Scientist: A phenylalanine on one strand of our target, the large ribosomal subunit protein bL21 from unclassified Candidatus Omnitrophota, sits among several side chains of a nanobody binder.

The target sequence is: MFAIIQTGGKQYKVKPGDELQIERISHGKSKSLKLDRVLLYSKDGEFQTGSPFLKGAYCEAEVLSQVQGPKVISFKYIRRKKSATKIGHRQKYLKVKIKTIHTS

The starting nanobody is: EVQLLESGGGEVQPGGSLRLSCAASGFTDGDSFDSWYRQAPGKQREWVSVIFKRGNQSYAESVKGRFTISRDNAKNTLYLQMSSLRAEDTAVYYCAKWVFRGYRVNLYWGQGTLVTVKP

Folding the sequences together gives this model.
Amino acid sequence: MFAIIQTGGKQYKVKPGDELQIERISHGKSKSLKLDRVLLYSKDGEFQTGSPFLKGAYCEAEVLSQVQGPKVISFKYIRRKKSATKIGHRQKYLKVKIKTIHTS
Amino acid sequence: EVQLLESGGGEVQPGGSLRLSCAASGFTDGDSFDSWYRQAPGKQREWVSVIFKRGNQSYAESVKGRFTISRDNAKNTLYLQMSSLRAEDTAVYYCAKWVFRGYRVNLYWGQGTLVTVKP
């Protein structure tokens, strides 16, 4: 049994119990994620695909931690003033554990 | 360089049969499965059938009992045997290969082959 989900512009093959890194998505204060962009689901000879996503399907995941990538140095042009500009950027990821996969 | 090439499409009368082929090249050994999709004019692309490396297979309800997916590993070729064809089977048929590396997934498509079932 597995599902293929899409998050952060990337696709992942997942099943309950898997631990993987995904690109950060907003989750507020909750450690629980609902990943509702499910491209397909396979279990016990059953195979379902969406157009592009399966309606009513979602994956529950637990946020285990946030991990940062290397700092990317951005060229900064400082206007005379009133320019609030970023000094650097780090790509952020979430380490998640897949809990359950739901289909309708 | 990876490539999927469909062939075998054409015109057929209702109740007729066709066999589609999809030749794969440039793919390395690894975890993957193969599938057929179709897209009728004005509709979204829909799944038709899947075959896994173990040989287990599954079909969309609309084609069960009429279509058979198979694979010849020596020729790296995927097949779809279609029988009892109906007007609603008219579509461009695509083969697709789902390739996995760890948790990441890549999906590859062929160019498509047209199947027309005449009224």

How do they meet?

Colleague: Numbering sequentially along each chain, without an antibody scheme, that is target Phe47, met by the binder's CDR1, CDR2 and framework. CDR3 makes backbone hydrogen bonds to target Gln11 and Lys13. All structures and binding verdicts here come from computation, not measurement. Each mutant is compared with the baseline, the best design so far.

Scientist: Which direction does binding move with the binder edits Val50 to Tyr and Phe100 to Tyr?

Colleague: Downward, in the prediction. In CDR2, Tyr50 keeps target Phe47 and adds Leu40. In CDR3, Tyr100 keeps target Lys13 but loses Ile4, and binder Asp31 loses its salt bridge to that lysine. These losses may outweigh the gain, though neither edit is isolated.

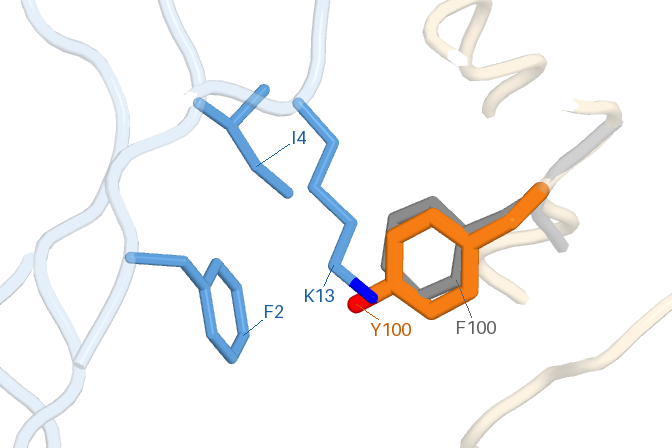
Phe100 to Tyr, with the old side chain gray, the new one orange, and target Phe2, Ile4 and Lys13 blue. The close-ups each come from a single predicted structure, whose polar contacts are dashed; the description keeps to bonds found in a majority of the models.

Scientist: How do Val50 to Phe and Trp98 to Met look for binding?

Colleague: Very poor; predicted binding deteriorates sharply. In the baseline, Val50 touches target Phe47, and Trp98 in CDR3 covers target Ile4 and Leu40. The mutant cannot be placed reliably, so crowding at 50 and a missing broad ring at 98 are only possible explanations.

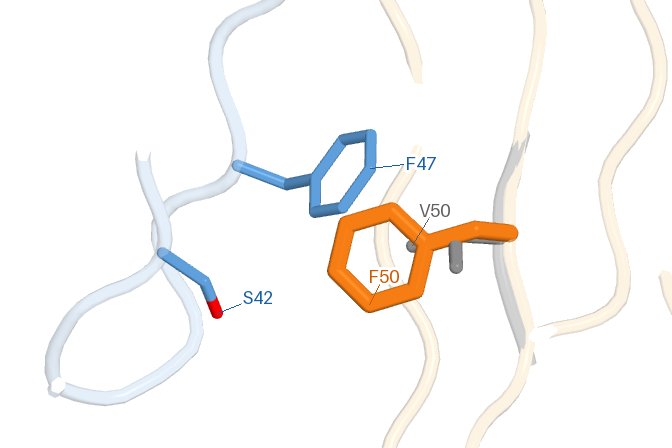
Val50 to Phe, overlaid on the baseline pose beside target Ser42 and Phe47.

Scientist: Tighter or looser binding after Phe33 to Val and Val105 to Arg?

Colleague: Far looser, as modelled. Phe33 in CDR1 rests against target Phe2, Leu40 and Phe47, and Val105 in CDR3 against target Ile4, Gln11, Tyr12 and Lys13. No dependable pose emerges for the mutant. Shrinking one hydrophobic side chain and making the other long and charged could disturb both patches.

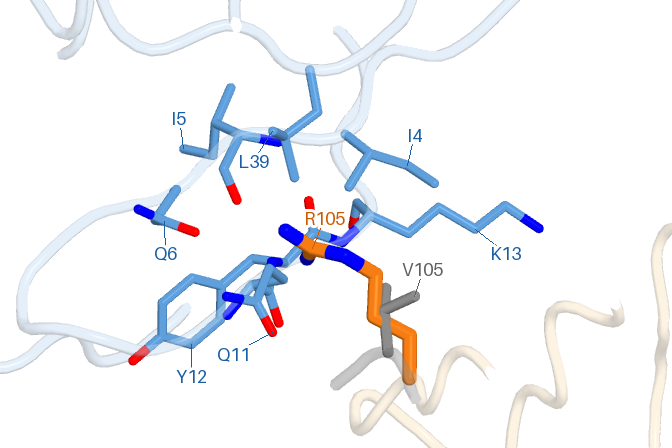
Val105 to Arg, overlaid on the baseline pose near target Ile4, Gln11, Tyr12 and Lys13.

Scientist: What happens to binding in the Tyr103 to Val mutant?

Colleague: It is predicted to go down. This CDR3 position keeps its backbone hydrogen bond with target Lys13 but loses its packing against Asp18, Glu19 and Leu20, along with a hydrogen bond to the Glu19 backbone. Valine seems too short to reach them. Binder Arg104 also approaches target Lys10, another positive charge.

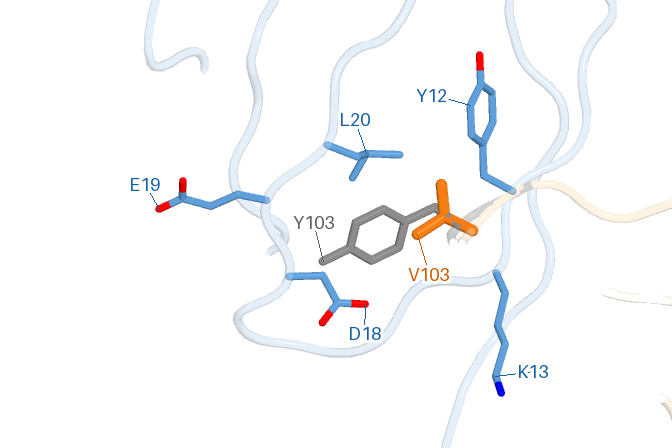
Tyr103 to Val, with target Lys13, Asp18, Glu19 and Leu20.

Scientist: True or false: relative to the baseline, Tyr103 to Ala would favor binding.

Colleague: False; it is expected to disfavor binding. Again the backbone bond to target Lys13 survives while the contacts with Asp18, Glu19 and Leu20 vanish. That suggests the ring contributes something that backbone pairing cannot replace.

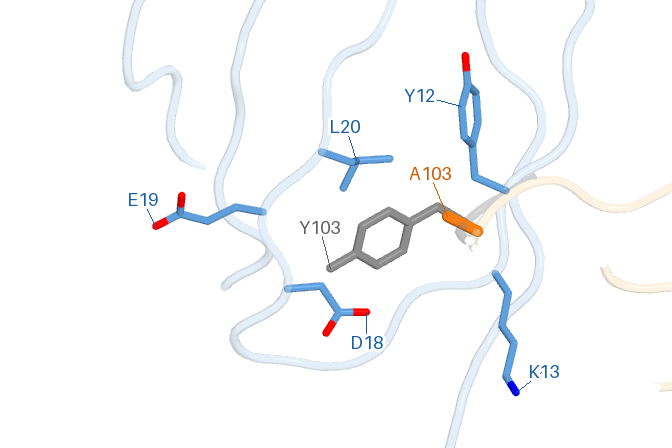
Tyr103 to Ala, with target Lys13, Asp18, Glu19 and Leu20.

Scientist: Which way does binding move with Asp31 to Arg and Ser58 to Asp?

Colleague: Downward, as computed. In CDR1, Arg31 replaces the salt bridge to target Lys13 with a pairing of like charges. In CDR2, position 58 trades a hydrogen bond to the target Gly45 backbone for contact with Phe47, an unlikely partner for a carboxylate. Either edit could be responsible.

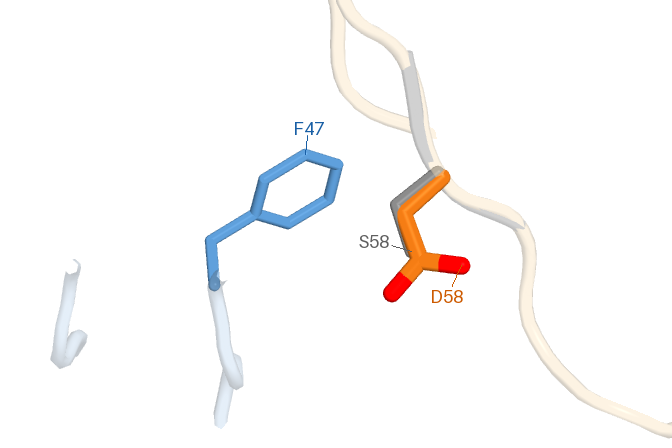
Ser58 to Asp beside target Phe47, with the earlier binder overlaid on the new pose.

Scientist: How do Phe33 to Leu and Tyr103 to Phe look?

Colleague: Promising: predicted binding improves, and both edits enter the baseline. Leu33 keeps target Phe47 but loses Phe2 and Leu40. Phe103 retains the ring packing and the backbone bond to target Lys13, giving up the hydrogen bond to Glu19. The hydroxyl appears dispensable, but these contacts don't explain the gain or show which edit supplies it.

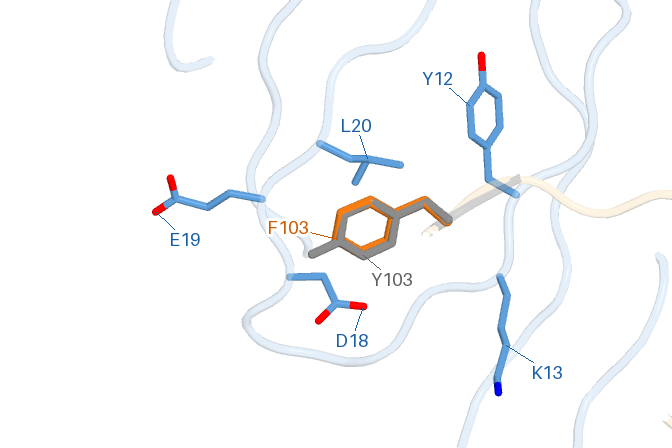
Tyr103 to Phe, with target Lys13, Asp18, Glu19 and Leu20.

Scientist: Tighter or looser after Leu33 to Val?

Colleague: Looser, by prediction, so leucine stays. Both residues touch target Phe47, and the mutant even adds contacts from binder Gln44 and Arg45 to target Ser51. Leucine's longer reach may fill the space better, though the contacts leave the result unexplained.

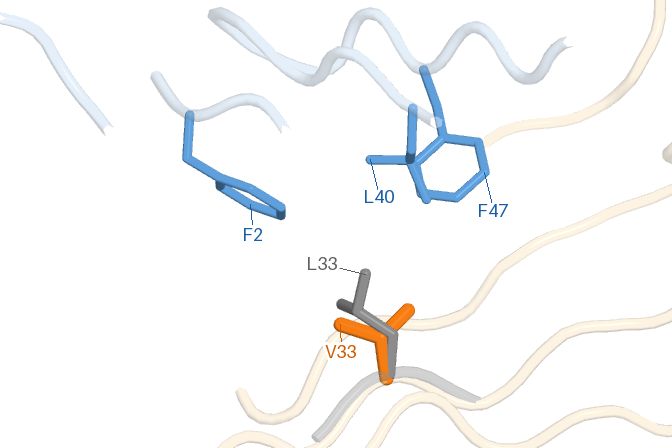
Leu33 to Val, with target Phe2, Leu40 and Phe47.

Scientist: What happens to binding with Phe103 to Trp?

Colleague: It likely goes down, according to the model. Tryptophan keeps the backbone bond to target Lys13 and touches Leu20, but loses Asp18 and Glu19. Being aromatic is apparently not enough; the double ring may be too large to lie the same way.

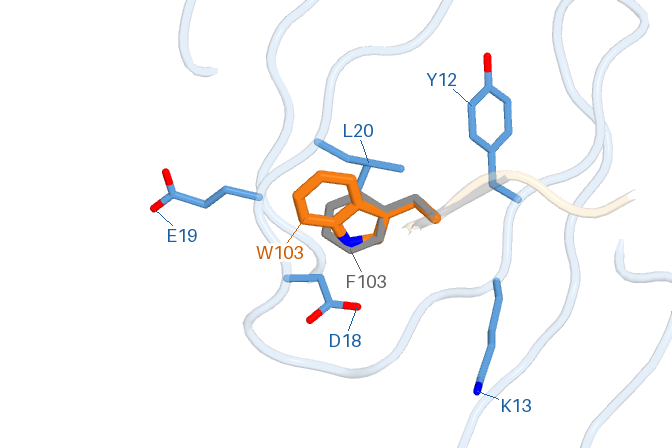
Phe103 to Trp, with target Lys13, Asp18, Glu19 and Leu20.

Scientist: True or false: Phe52 to Asp would favor binding.

Colleague: True, as predicted, and Asp52 joins the baseline. This CDR2 position keeps target Phe47 and lets go of Ser42. Binder Leu33 now reaches target Leu40, binder Asn56 meets target Gly45, and binder Ser58 hydrogen-bonds to the backbone of target Phe47, although binder Trp47 loses contact with that residue. A smaller side chain may let its neighbors settle closer.

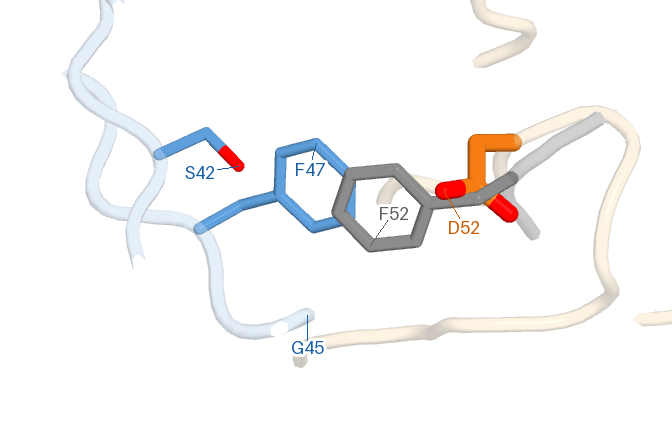
Phe52 to Asp, with target Ser42, Gly45 and Phe47.

Scientist: Which direction does binding move with Ser58 to Gly and Phe103 to Pro?

Colleague: Downward, in the model. Gly58 loses serine's hydrogen bond and only grazes target Phe47. Pro103 keeps a backbone bond with target Lys13 but leaves Asp18, Glu19 and Leu20, while binder Trp98 loses target Leu40. Both edits remove contacts, so both may contribute.

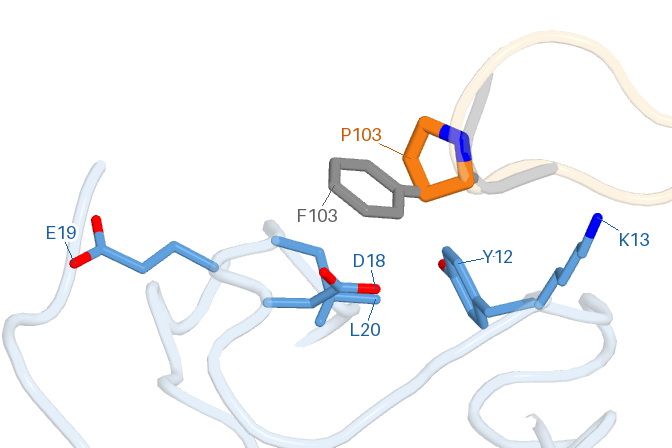
Phe103 to Pro, with target Lys13, Asp18, Glu19 and Leu20.

Scientist: How does Val105 to Ala look for binding?

Colleague: Promising: computed binding improves, and Ala105 is carried forward. It keeps the backbone bond to target Gln11 and lies against Gln11 and Tyr12, giving up Ile4 and Lys13. Binder Trp98 gains target Gln11 and loses Leu40. Perhaps less bulk lets the paired backbones sit more comfortably.

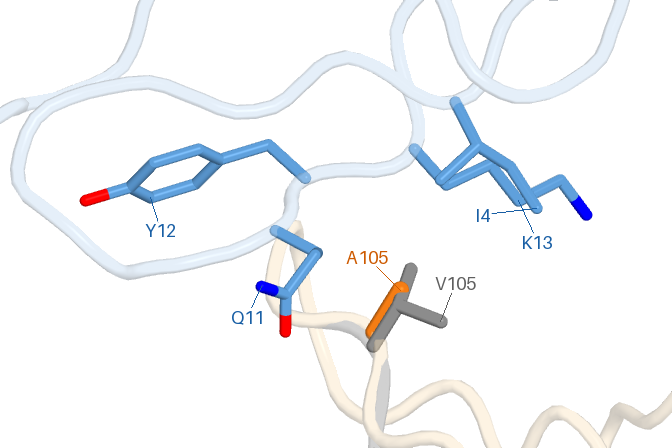
Val105 to Ala, with target Ile4, Gln11, Tyr12 and Lys13.

Scientist: Tighter or looser after Ala105 to Trp?

Colleague: Much looser, the prediction says. Alanine tucks against target Gln11 and Tyr12, whereas the tryptophan mutant has no trustworthy placement. I infer that there is little room for a large side chain where the backbones meet.

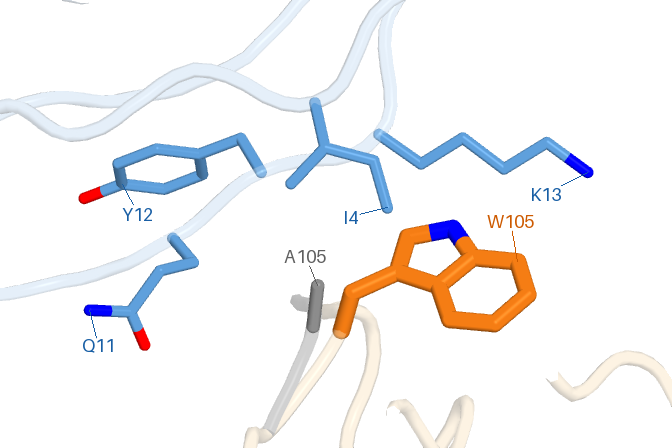
Ala105 to Trp, with target Ile4, Gln11, Tyr12 and Lys13.

Scientist: What happens to binding in the Gln57 to Thr mutant?

Colleague: It is expected to stay about level, and the baseline keeps Gln57. This CDR2 glutamine only brushes target Gly45 and Phe47; threonine brushes Gly45 alone, and binder Asn56 loses target Phe47. Position 57 seems peripheral to the interface.

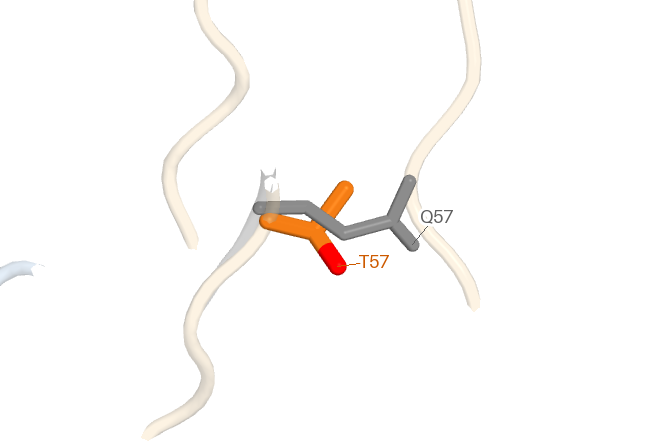
Gln57 to Thr, with no target residue near enough to be drawn.

Scientist: True or false: Phe100 to Met with Ala105 to Lys would favor binding.

Colleague: False; the pair is predicted to disfavor it strongly. Baseline Phe100 lies against target Ile4 and Lys13, and Ala105 against target Gln11 and Tyr12. The mutant's arrangement is too uncertain to read. A long lysine at 105 fits the crowding idea, but losing the ring at 100 could matter too.

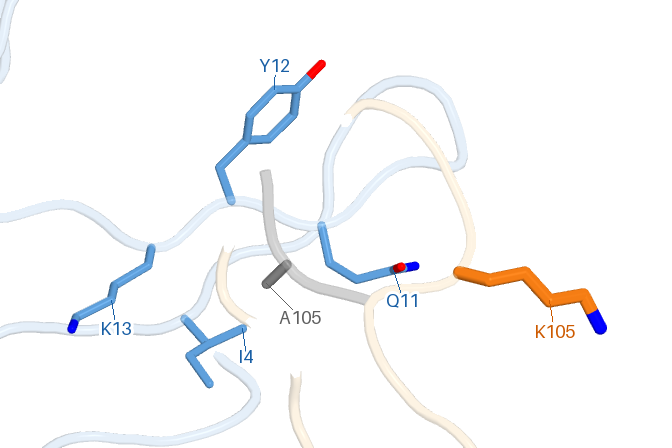
Ala105 to Lys, overlaid on the baseline pose near target Ile4, Gln11, Tyr12 and Lys13.

Scientist: Which way does binding move with Trp98 to Arg and Arg104 to Pro?

Colleague: Steeply downward, as modelled. Arg98 exchanges packing against target Ile4, Gln11 and Leu39 for a hydrogen bond to Gln11. Pro104, also in CDR3, still touches target Lys10 and Tyr12 and removes the like-charge pairing with Lys10, but loses a hydrogen bond to the Gln11 backbone. Binder Phe103 gains target Tyr12 while losing Asp18, Glu19 and its backbone bond to Lys13. Together the edits appear to unseat the loop.

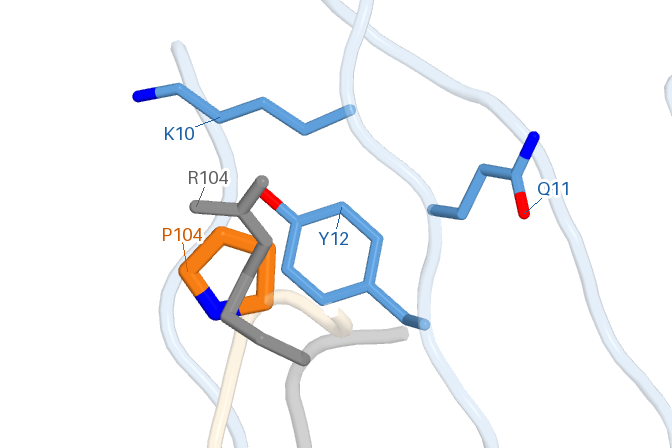
Arg104 to Pro, with target Lys10, Gln11 and Tyr12.

Scientist: How do Asn56 to Arg and Ser58 to Val look?

Colleague: Poor; predicted binding deteriorates. In CDR2, Arg56 keeps target Gly45 but loses Phe47. Val58 still touches target Phe47, yet has no hydroxyl to bond with its backbone. That missing bond is a plausible cause, though the edits cannot be separated.

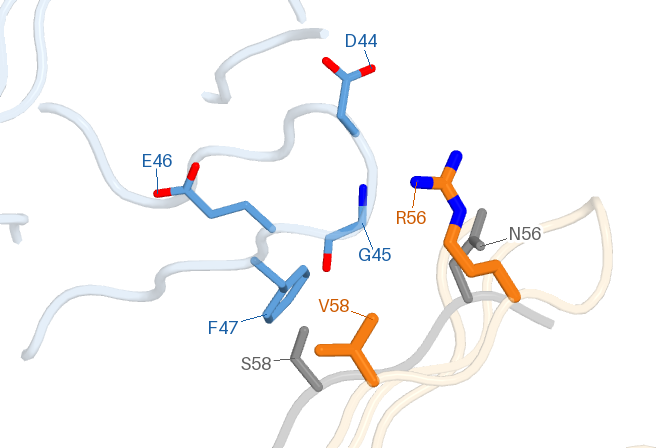
Asn56 to Arg and Ser58 to Val, with target Asp44, Gly45, Glu46 and Phe47.

Scientist: Tighter or looser after Phe103 to His?

Colleague: Neither, really, in the prediction, so Phe103 stays. Histidine keeps the backbone bond to target Lys13 and the contacts with Asp18 and Leu20. It loses target Glu19 but adds a hydrogen bond to Asp18, which may compensate. A single ring seems to suit this spot even when polar.

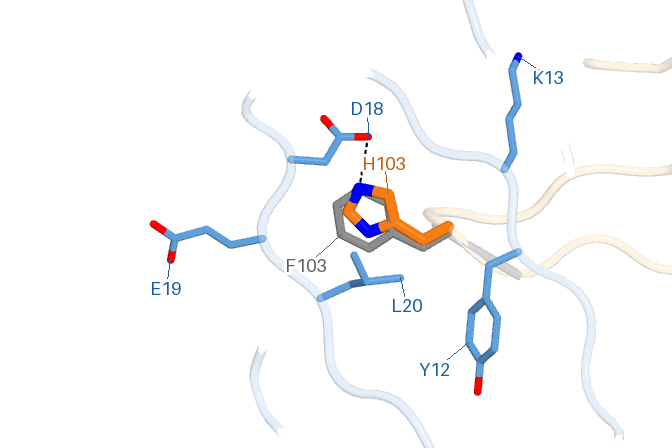
Phe103 to His, with target Lys13, Asp18, Glu19 and Leu20.

Scientist: Which design ranks best overall?

Colleague: The one carrying Phe33 to Leu, Phe52 to Asp, Tyr103 to Phe and Val105 to Ala. Its predicted binding is far better than the starting design's, and its interface is modelled with confidence.

Its sequence is: EVQLLESGGGEVQPGGSLRLSCAASGFTDGDSLDSWYRQAPGKQREWVSVIDKRGNQSYAESVKGRFTISRDNAKNTLYLQMSSLRAEDTAVYYCAKWVFRGFRANLYWGQGTLVTVKP

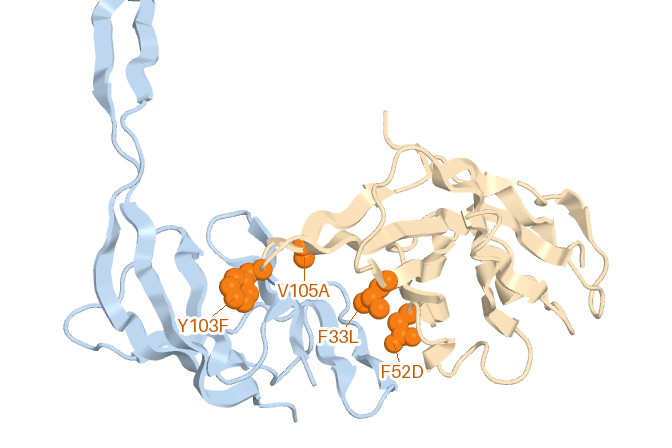
The whole final complex, with the target pale blue, the binder pale orange, and side chains that differ from the start as orange spheres.

Scientist: So what does this target want from a binder?

Colleague: The predictions favor a CDR3 whose backbone pairs with target Lys13 and Gln11 through binder positions 103 and 105. Position 103 does best with a single aromatic ring lying against target Asp18 and Leu20, and 105 with a small alanine. Binder Trp98 and Phe100 cover target Ile4, and binder Arg104 bonds to the target Gln11 backbone, although the case for these three rests on paired edits.

Around target Phe47, they favor binder Leu33 over valine and Asp52 over phenylalanine. Paired edits also suggest keeping the binder's compact Val50, its Ser58 hydroxyl, and its negative Asp31 opposite target Lys13. What they advise against is bulk at 105, a short side chain or a double ring at 103, and probably a positive charge at 31.